# Fitting a nanobody to a response regulator receiver domain

A protein surface made of strands, helices and loops poses a mixed chemical problem. Its exposed backbone needs hydrogen-bond partners, its nonpolar side chains need cover, and its charged groups give up water only at a cost. Here the surface belongs to a response regulator receiver domain-containing protein from Reichenbachiella, and the binder is a nanobody.

Target sequence: MLRKALIVDDEDDIGLMVSRILTKEGLQAEHVNRIAAAKDKVQDGEYQAYLLDLNLPDGTGFDLIPLIRAQSPNARVIVISAHDGVYEMERVAQEKVHTFIKKPFTKSQIIEAIQGLEVQ

Starting nanobody: EVQLVESGGRLVRTGGSLRLSCAASGFTFSSYAMGWFRQAPGKEREVVAAIRSGSGSATHASFVKGRFTISRDNAKNTVYLQMNSLKPEDTAVYYCAALLTIITSSTYIPLYWGQGTQVTVSS

Co-folded model of the target and the binder:
Amino acid sequence: MLRKALIVDDEDDIGLMVSRILTKEGLQAEHVNRIAAAKDKVQDGEYQAYLLDLNLPDGTGFDLIPLIRAQSPNARVIVISAHDGVYEMERVAQEKVHTFIKKPFTKSQIIEAIQGLEVQ
Amino acid sequence: EVQLVESGGRLVRTGGSLRLSCAASGFTFSSYAMGWFRQAPGKEREVVAAIRSGSGSATHASFVKGRFTISRDNAKNTVYLQMNSLKPEDTAVYYCAALLTIITSSTYIPLYWGQGTQVTVSS
Repeated sequence: MLRKALIVDDEDDIGLMVSRILTKEGLQAEHVNRIAAAKDKVQDGEYQAYLLDLNLPDGTGFDLIPLIRAQSPNARVIVISAHDGVYEMERVAQEKVHTFIKKPFTKSQIIEAIQGLEVQ
Repeated sequence: EVQLVESGGRLVRTGGSLRLSCAASGFTFSSYAMGWFRQAPGKEREVVAAIRSGSGSATHASFVKGRFTISRDNAKNTVYLQMNSLKPEDTAVYYCAALLTIITSSTYIPLYWGQGTQVTVSS
């Protein structure tokens, strides 16, 4: 009955802060800080939500989305990024991202993004 | 496969009322914001109304404020547009859409579109 979320963000302070917000909302939150670690989590686990930073030390967070969709077609993909330029916004639409949040963000914006998330 | 199927479009007289429905399948309907858009002949497609997931907080374009009301029934995976006090300028193909939410600006990007339903308002 646990809602699980994976946070992928190379800024460990942000990953910790988001993890604490989600835990207070009753989710089981896990944080990784690079794409390689995120791929292992996607393959080994089932998450109802994925909160993805786009700029990671080993590539773009967009590369995770096809892997997430293959594993969990109904999982909610949330992008959290400092950049909301034309390229990023075209890619989030192309990849059918559920929610986009621009950094810096508030606690209430993180809580809004996971509203209505269901257990599987 | 995601499907959005609009219905209810027809010919009505000026001042009349009409209710459009959009049946959704192939995705978790209750999790997405939904919207109604319209496209009149020779014009660009424009937003008419949008409704958030969950509580169903709604926004309406200024040109339909007070006349049209968007609503949703999550149990039936259906979004509605109640159209009152119709005018000839409301004549258009109406499209249902599932929306990506941009939280920081409270705006939306259409992700999936229906095929449309024709509304014609006669003098």

All structures and binding changes are computed rather than measured, and reflect how a predictive model judges each variant's interface. Residues are numbered sequentially along each chain, without an antibody numbering scheme.

Each step makes one or more swaps in the nanobody's binding loops, CDR1, CDR2 and CDR3. The variant is compared with the reference, the best design so far, and its swaps are carried forward only if it becomes the new reference.

## Step 1: I102F

I102 in CDR3 rests against M89 on a target helix. Replacing it with phenylalanine is predicted to be very harmful. The variant cannot be placed reliably on the target, so its contacts are unknown. A broad, rigid ring may not fit the space that isoleucine occupies.

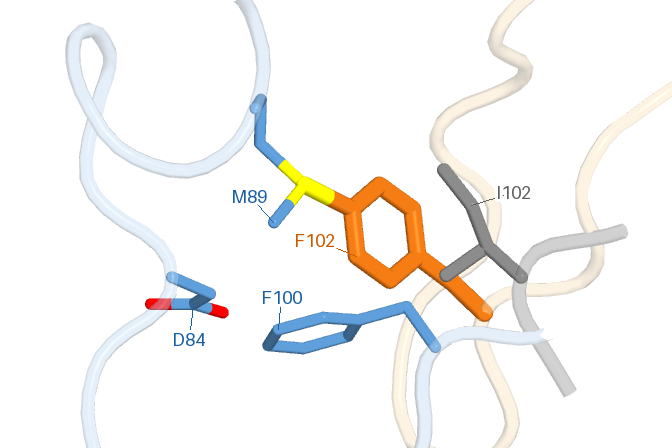
I102F near target D84, M89 and F100, with the old side chain gray, the new one orange and target residues blue. The close-ups each come from a single predicted structure, whose polar contacts are dashed; the text counts only contacts that most of the models share.

## Step 2: S55F

S55 in CDR2 has no lasting contact with the target. Phenylalanine here is predicted to be very helpful, and the variant becomes the reference. The ring lies against target Q115, while binder Y32 gains a hydrogen bond to the backbone of target K96. Glutamine's methylenes and flat amide probably offer a packing surface that serine is too short to use.

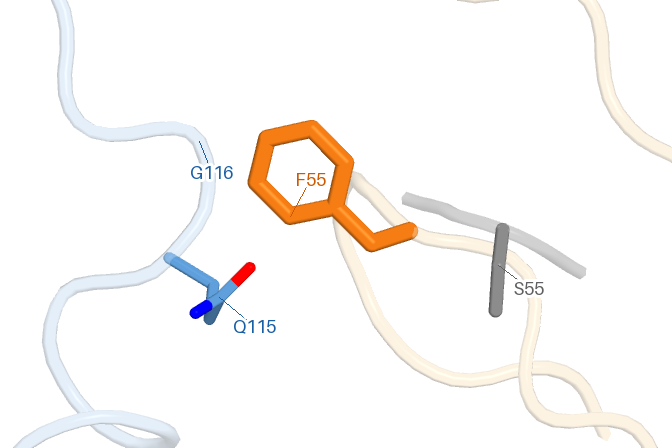
S55F beside target Q115 and G116.

## Step 3: F55D

Aspartate now replaces the ring that covers target Q115. The predicted effect is strongly harmful. D55 only grazes Q115, and the bond from binder Y32 to target K96 disappears. Like serine, aspartate is short and polar, which supports the inference that this position benefits from a larger nonpolar surface.

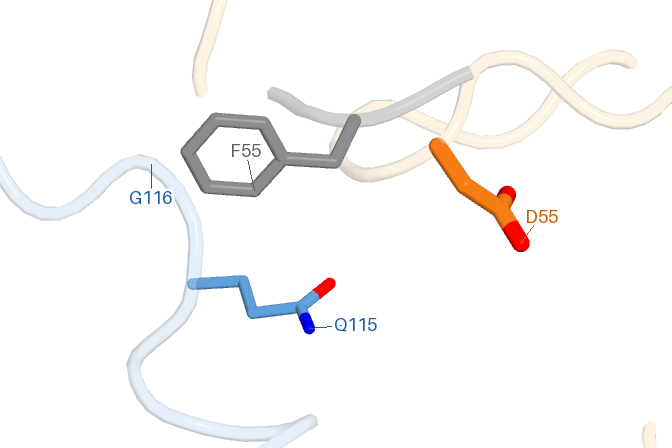
F55D beside target Q115 and G116.

## Step 4: I102G/L111W

In CDR3, I102 touches target M89 and F100, while L111 leans on target A93 and K96 and hydrogen-bonds to the latter through backbone. Together, the swaps are predicted to be very harmful, and no dependable binding arrangement emerges. Glycine removes packing and loosens the loop, whereas tryptophan adds bulk, so either or both could be responsible.

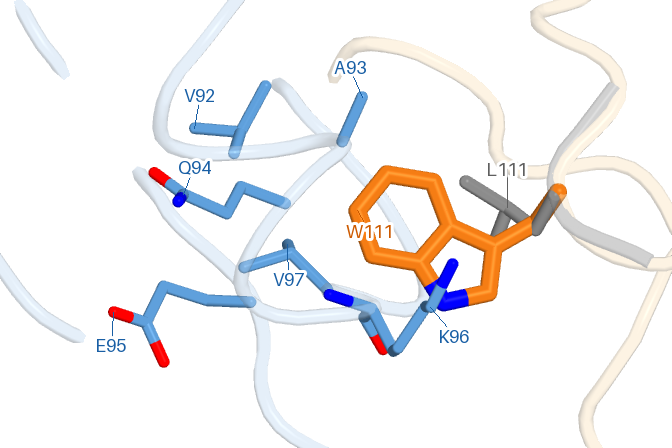
L111W, with the variant laid onto the earlier design's pose, near target V92, A93, K96 and V97.

## Step 5: A58T

A58 in CDR2 makes no consistent target contact. A swap to threonine is predicted to be harmless but brings no gain, so alanine stays. T58 does not engage the target either, which probably explains the indifference. Added packing elsewhere, of binder F55 on target E112 and binder I109 on target M89, yields no evident benefit.

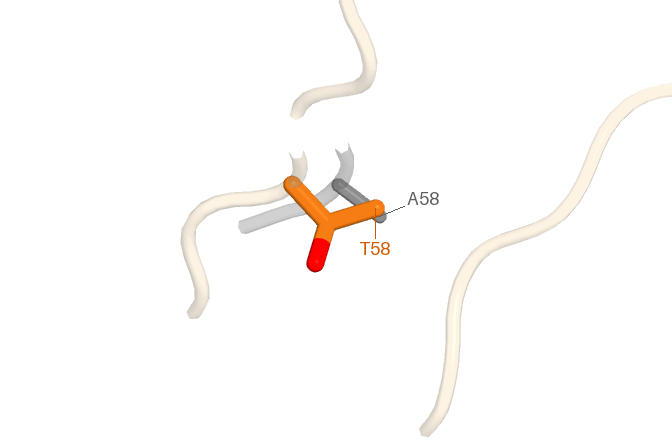
A58T, with no target residue close enough to draw.

## Step 6: T28Y

T28 in CDR1 forms a hydrogen bond with N74 in a target loop. Tyrosine is predicted to be helpful and joins F55 in the reference. Its ring packs against N74, and it hydrogen-bonds to target E118. Binder S31 also gains packing against target R76, as does binder L100 against target H98 and T99. Tyrosine seems suited to covering a near neighbor while reaching a more distant polar group.

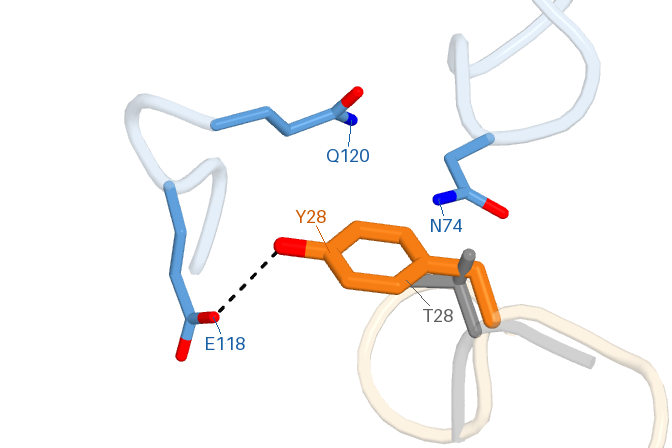
T28Y among target N74, E118 and Q120.

## Step 7: T104V

T104 in CDR3 sits against target I101 and K102 and hydrogen-bonds to the K102 backbone. Valine has nearly the same shape, with a methyl in place of the hydroxyl. In the prediction, this swap is very harmful. V104 keeps only faint contact with target K102 and Q109, suggesting that the hydroxyl holds this part of the loop where it can pack.

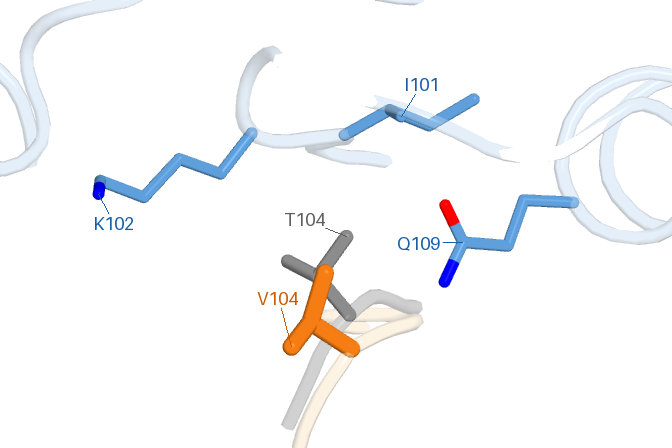
T104V near target I101, K102 and Q109.

## Step 8: S31D

S31 in CDR1 hydrogen-bonds to target R76 and nestles against both R76 and H98. Aspartate is predicted to be severely harmful. A salt bridge to the arginine might seem plausible, but the model gives no trustworthy complex to inspect. One possibility is that a carboxylate loses too much water here without reaching a good pairing geometry.

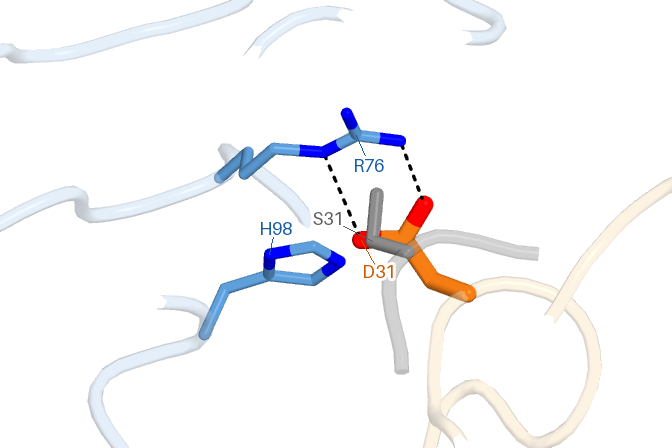
S31D beside target R76 and H98.

## Step 9: T101D/S106G

In CDR3, T101 pairs its backbone with those of target H98 and F100, and S106 has no regular target partner. The combination is predicted to be helpful, and both swaps enter the reference.

D101 keeps the backbone pairing, and G106 remains out of steady contact. Binder R52 trades its salt bridge with target E112 for packing, and binder L100 loses contact with target H98. These contacts do not explain the gain, and neither swap can be credited alone.

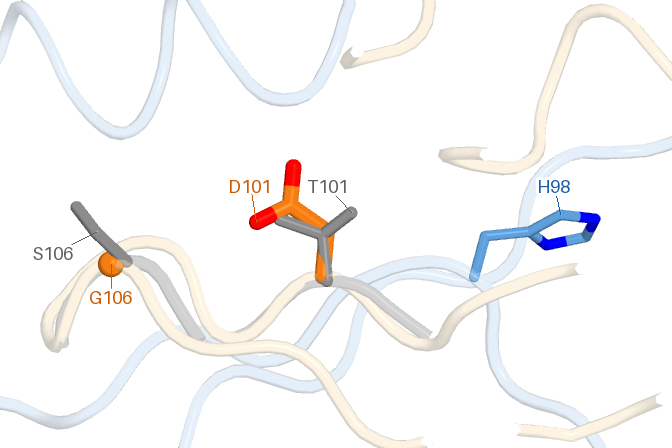
T101D/S106G, shown with target H98.

## Step 10: G54K/D101L

G54 in CDR2 just brushes target Q115 and G116, while D101 in CDR3 pairs with the target strand. Lysine and leucine in their places are predicted to be very harmful. The backbone pairing survives, and salt bridges form from K54 to target E118 and from binder R52 to target E112. However, binder S31 loses its hold on target R76 and H98. That loss may outweigh the new ion pairs, though this step cannot assign it to either swap.

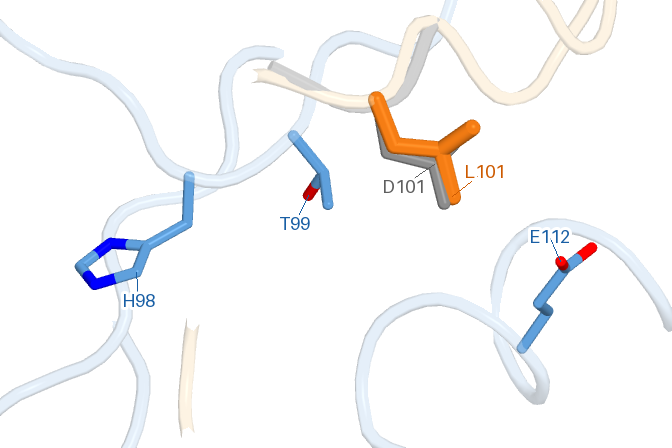
D101L near target H98, T99 and E112.

## Step 11: L99Y

L99 in CDR3 makes only glancing contact with target H98. The prediction for tyrosine is harmful. The ring engages H98 no better, and although binder I102 picks up target F100, binder F55 loses its packing on target Q115. The larger side chain may shift the loops indirectly.

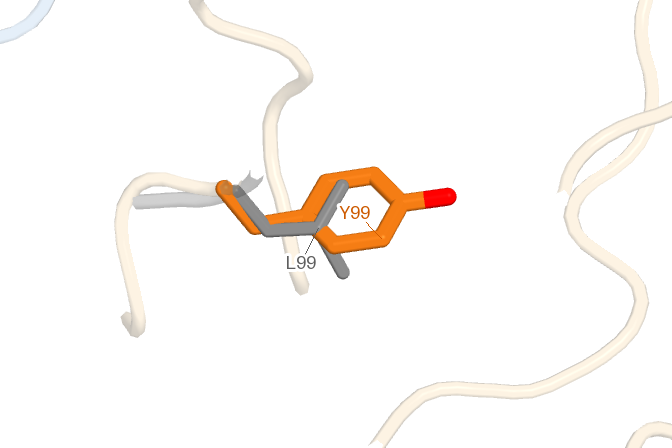
L99Y, with no target residue near enough to show.

## Step 12: S31L

Leucine replaces the CDR1 serine that bonds to target R76 and touches H98. This swap is predicted to be harmless, with no real advantage, and the reference stands. L31 spreads over target N74, A75, R76 and H98, but the hydrogen bond to R76 is gone, as is that from binder Y28 to target E118. Wider packing may roughly repay the lost polar contacts.

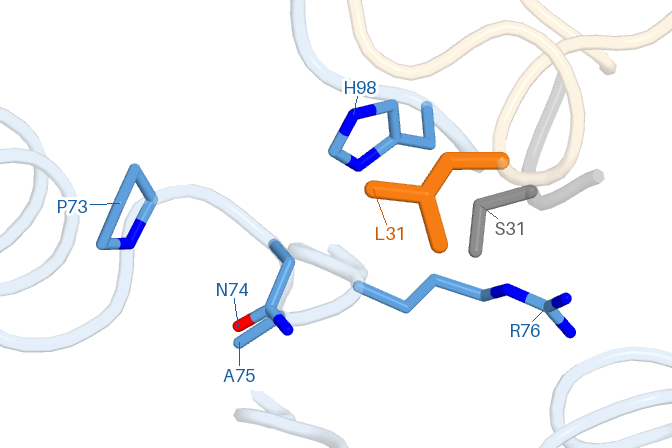
S31L among target N74, A75, R76 and H98.

## Step 13: G54T/T104L

G54 in CDR2 lies at the fringe of target Q115 and G116, and T104 in CDR3 touches target I101 and bonds to the K102 backbone. Swapping both is predicted to be strongly harmful. T54 gains packing on Q115, but L104 is left merely skimming target Q109. Loss of the hydroxyl is a likely cause, given step 7, although the glycine swap may contribute.

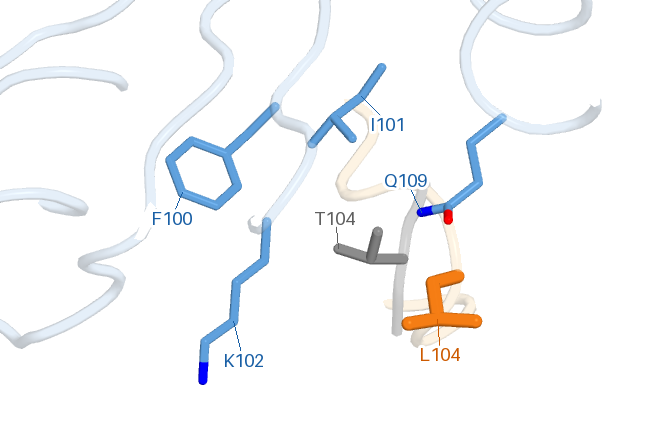
T104L near target F100, I101, K102 and Q109.

## Step 14: D101L

D101, whose backbone pairs with target H98 and F100, now changes to leucine alone. The swap is predicted to be harmful. The pairing persists, binder R52 regains its salt bridge to target E112, and binder I102 touches F100, so the contacts leave the decline unexplained. A small polar side chain may suit the loop better. The larger penalty in step 10 suggests that G54K adds harm in that pair.

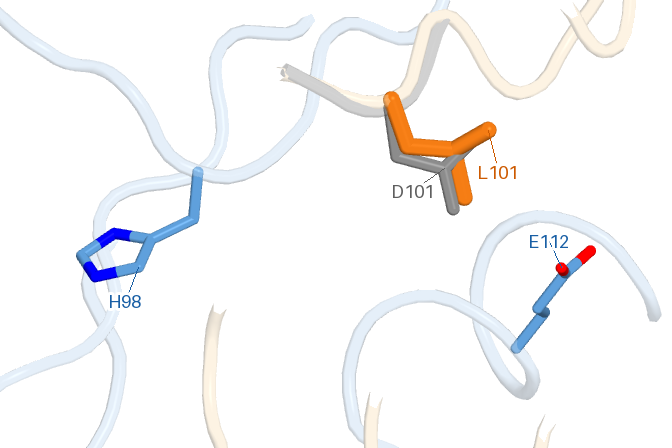
D101L beside target H98 and E112.

## Step 15: S30D

S30 in CDR1 lightly touches target R76 and E118. Aspartate comes out as neutral in the prediction and is not kept. It puts a negative charge near E118, and binder Y28 loses its hydrogen bond to that residue. Water may screen the repulsion at this peripheral position.

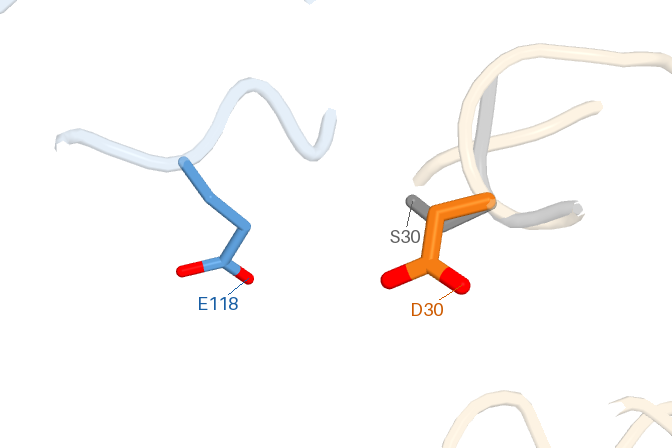
S30D beside target E118.

## Step 16: L100I/I103S

In CDR3, L100 contacts target V92, V97 and T99. I103 fits between target strand residues T99 and I101 and helix residues Q109, E112 and A113, with its backbone paired to target F100. The double swap is predicted to be harmful.

I100 still finds nonpolar partners in target V92, A93 and V97. S103 keeps the backbone pairing and hydrogen-bonds to Q109, but gives up the packing. Binder F55 and I102 also lose their packing. The emptied groove is a plausible cause, though the swaps are not separated.

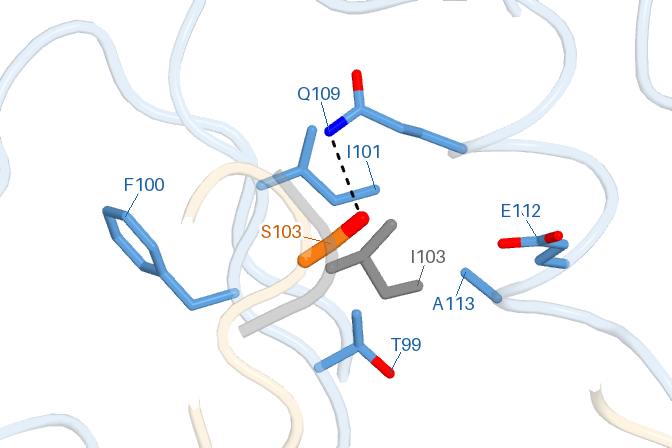
I103S among target T99, I101, Q109, E112 and A113.

## Step 17: I102R/I103V

I102 rests on target M89, and its neighbor I103 fills the groove between strand and helix. Arginine and valine together are predicted to be harmful. R102 retains M89 and forms a salt bridge with target D84, but V103 no longer reaches target E112 or A113. Binder L100 and T104 also lose some strand contact. The new ion pair may be too little to offset the looser packing, but each swap's share is unknown.

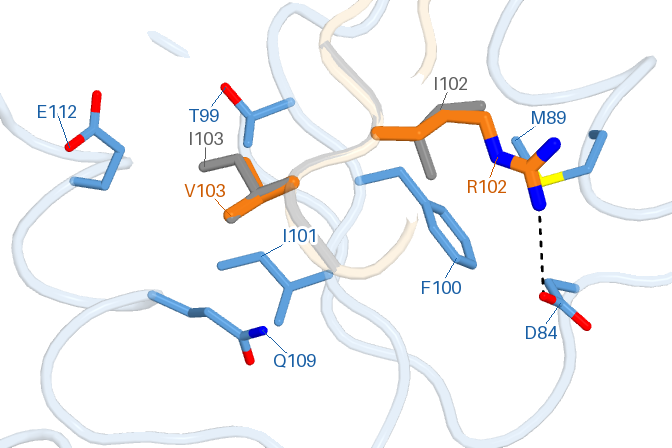
I102R/I103V with target D84, M89, T99, I101 and Q109.

## Step 18: S31I

Isoleucine takes the place of S31, the CDR1 partner of target R76 and H98. The predicted result is harmful. I31 touches target N74 and H98 but not R76, which bonds to binder S53 instead. Binder Y28 and Y32 lose their hydrogen bonds to target E118 and K96, respectively. Since leucine is tolerated, branching next to the backbone may be what disturbs the loop.

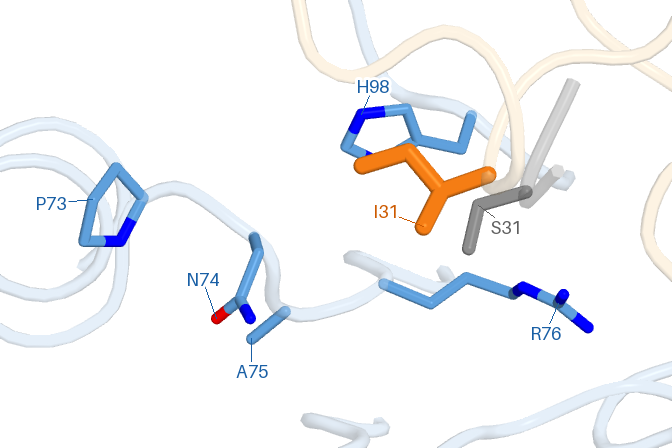
S31I among target N74, A75, R76 and H98.

## The resulting design

The best design overall is the reference from step 9. It carries T28Y/S55F/T101D/S106G and is predicted to bind far better than the start, with a confidently modelled interface.

Final nanobody: EVQLVESGGRLVRTGGSLRLSCAASGFYFSSYAMGWFRQAPGKEREVVAAIRSGFGSATHASFVKGRFTISRDNAKNTVYLQMNSLKPEDTAVYYCAALLDIITSGTYIPLYWGQGTQVTVSS

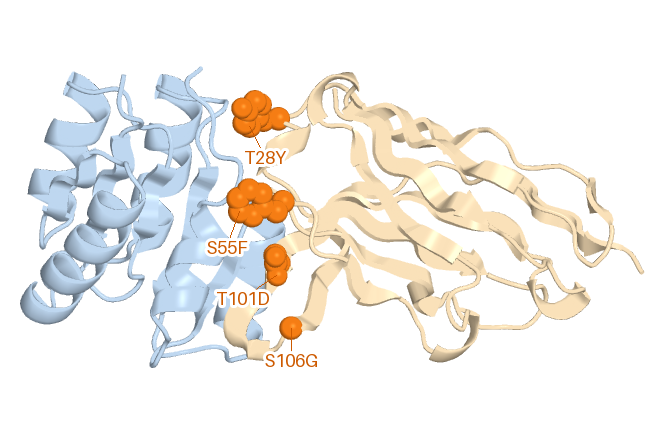
The final complex, with the target pale blue, the binder pale orange and side chains that differ from the start as orange spheres.

## What this target wants from a binder

The predictions favor a CDR3 that pairs its backbone, at positions 101 and 103, with target H98 and F100, and surrounds that pairing with aliphatic side chains. Binder L100 covers target V92 and V97, I102 meets target M89, I103 fills the groove between strand and helix, and L111 lies on target A93 and K96. The evidence for L100, I103 and L111 comes from contacts and paired swaps. Binder position 104 favors threonine, whose hydroxyl can reach the target K102 backbone, and D101 is favored in combination with G106.

Around this center, the predictions favor aromatic residues, with binder F55 against target Q115 and binder Y28 spanning target N74 and E118. Binder position 31 accepts serine or leucine, while positions 30 and 58 tolerate the swaps tried.

The predictions argue against aspartate at binder positions 31 and 55, isoleucine at 31, tyrosine at 99, leucine at 101, phenylalanine at 102 and loss of the hydroxyl at 104. Paired swaps that enlarge G54 or shrink I103 also fare poorly. No variant that adds a salt bridge improves on its reference, so the modelled site appears to reward close packing and well-placed hydrogen bonds more than extra charge pairs.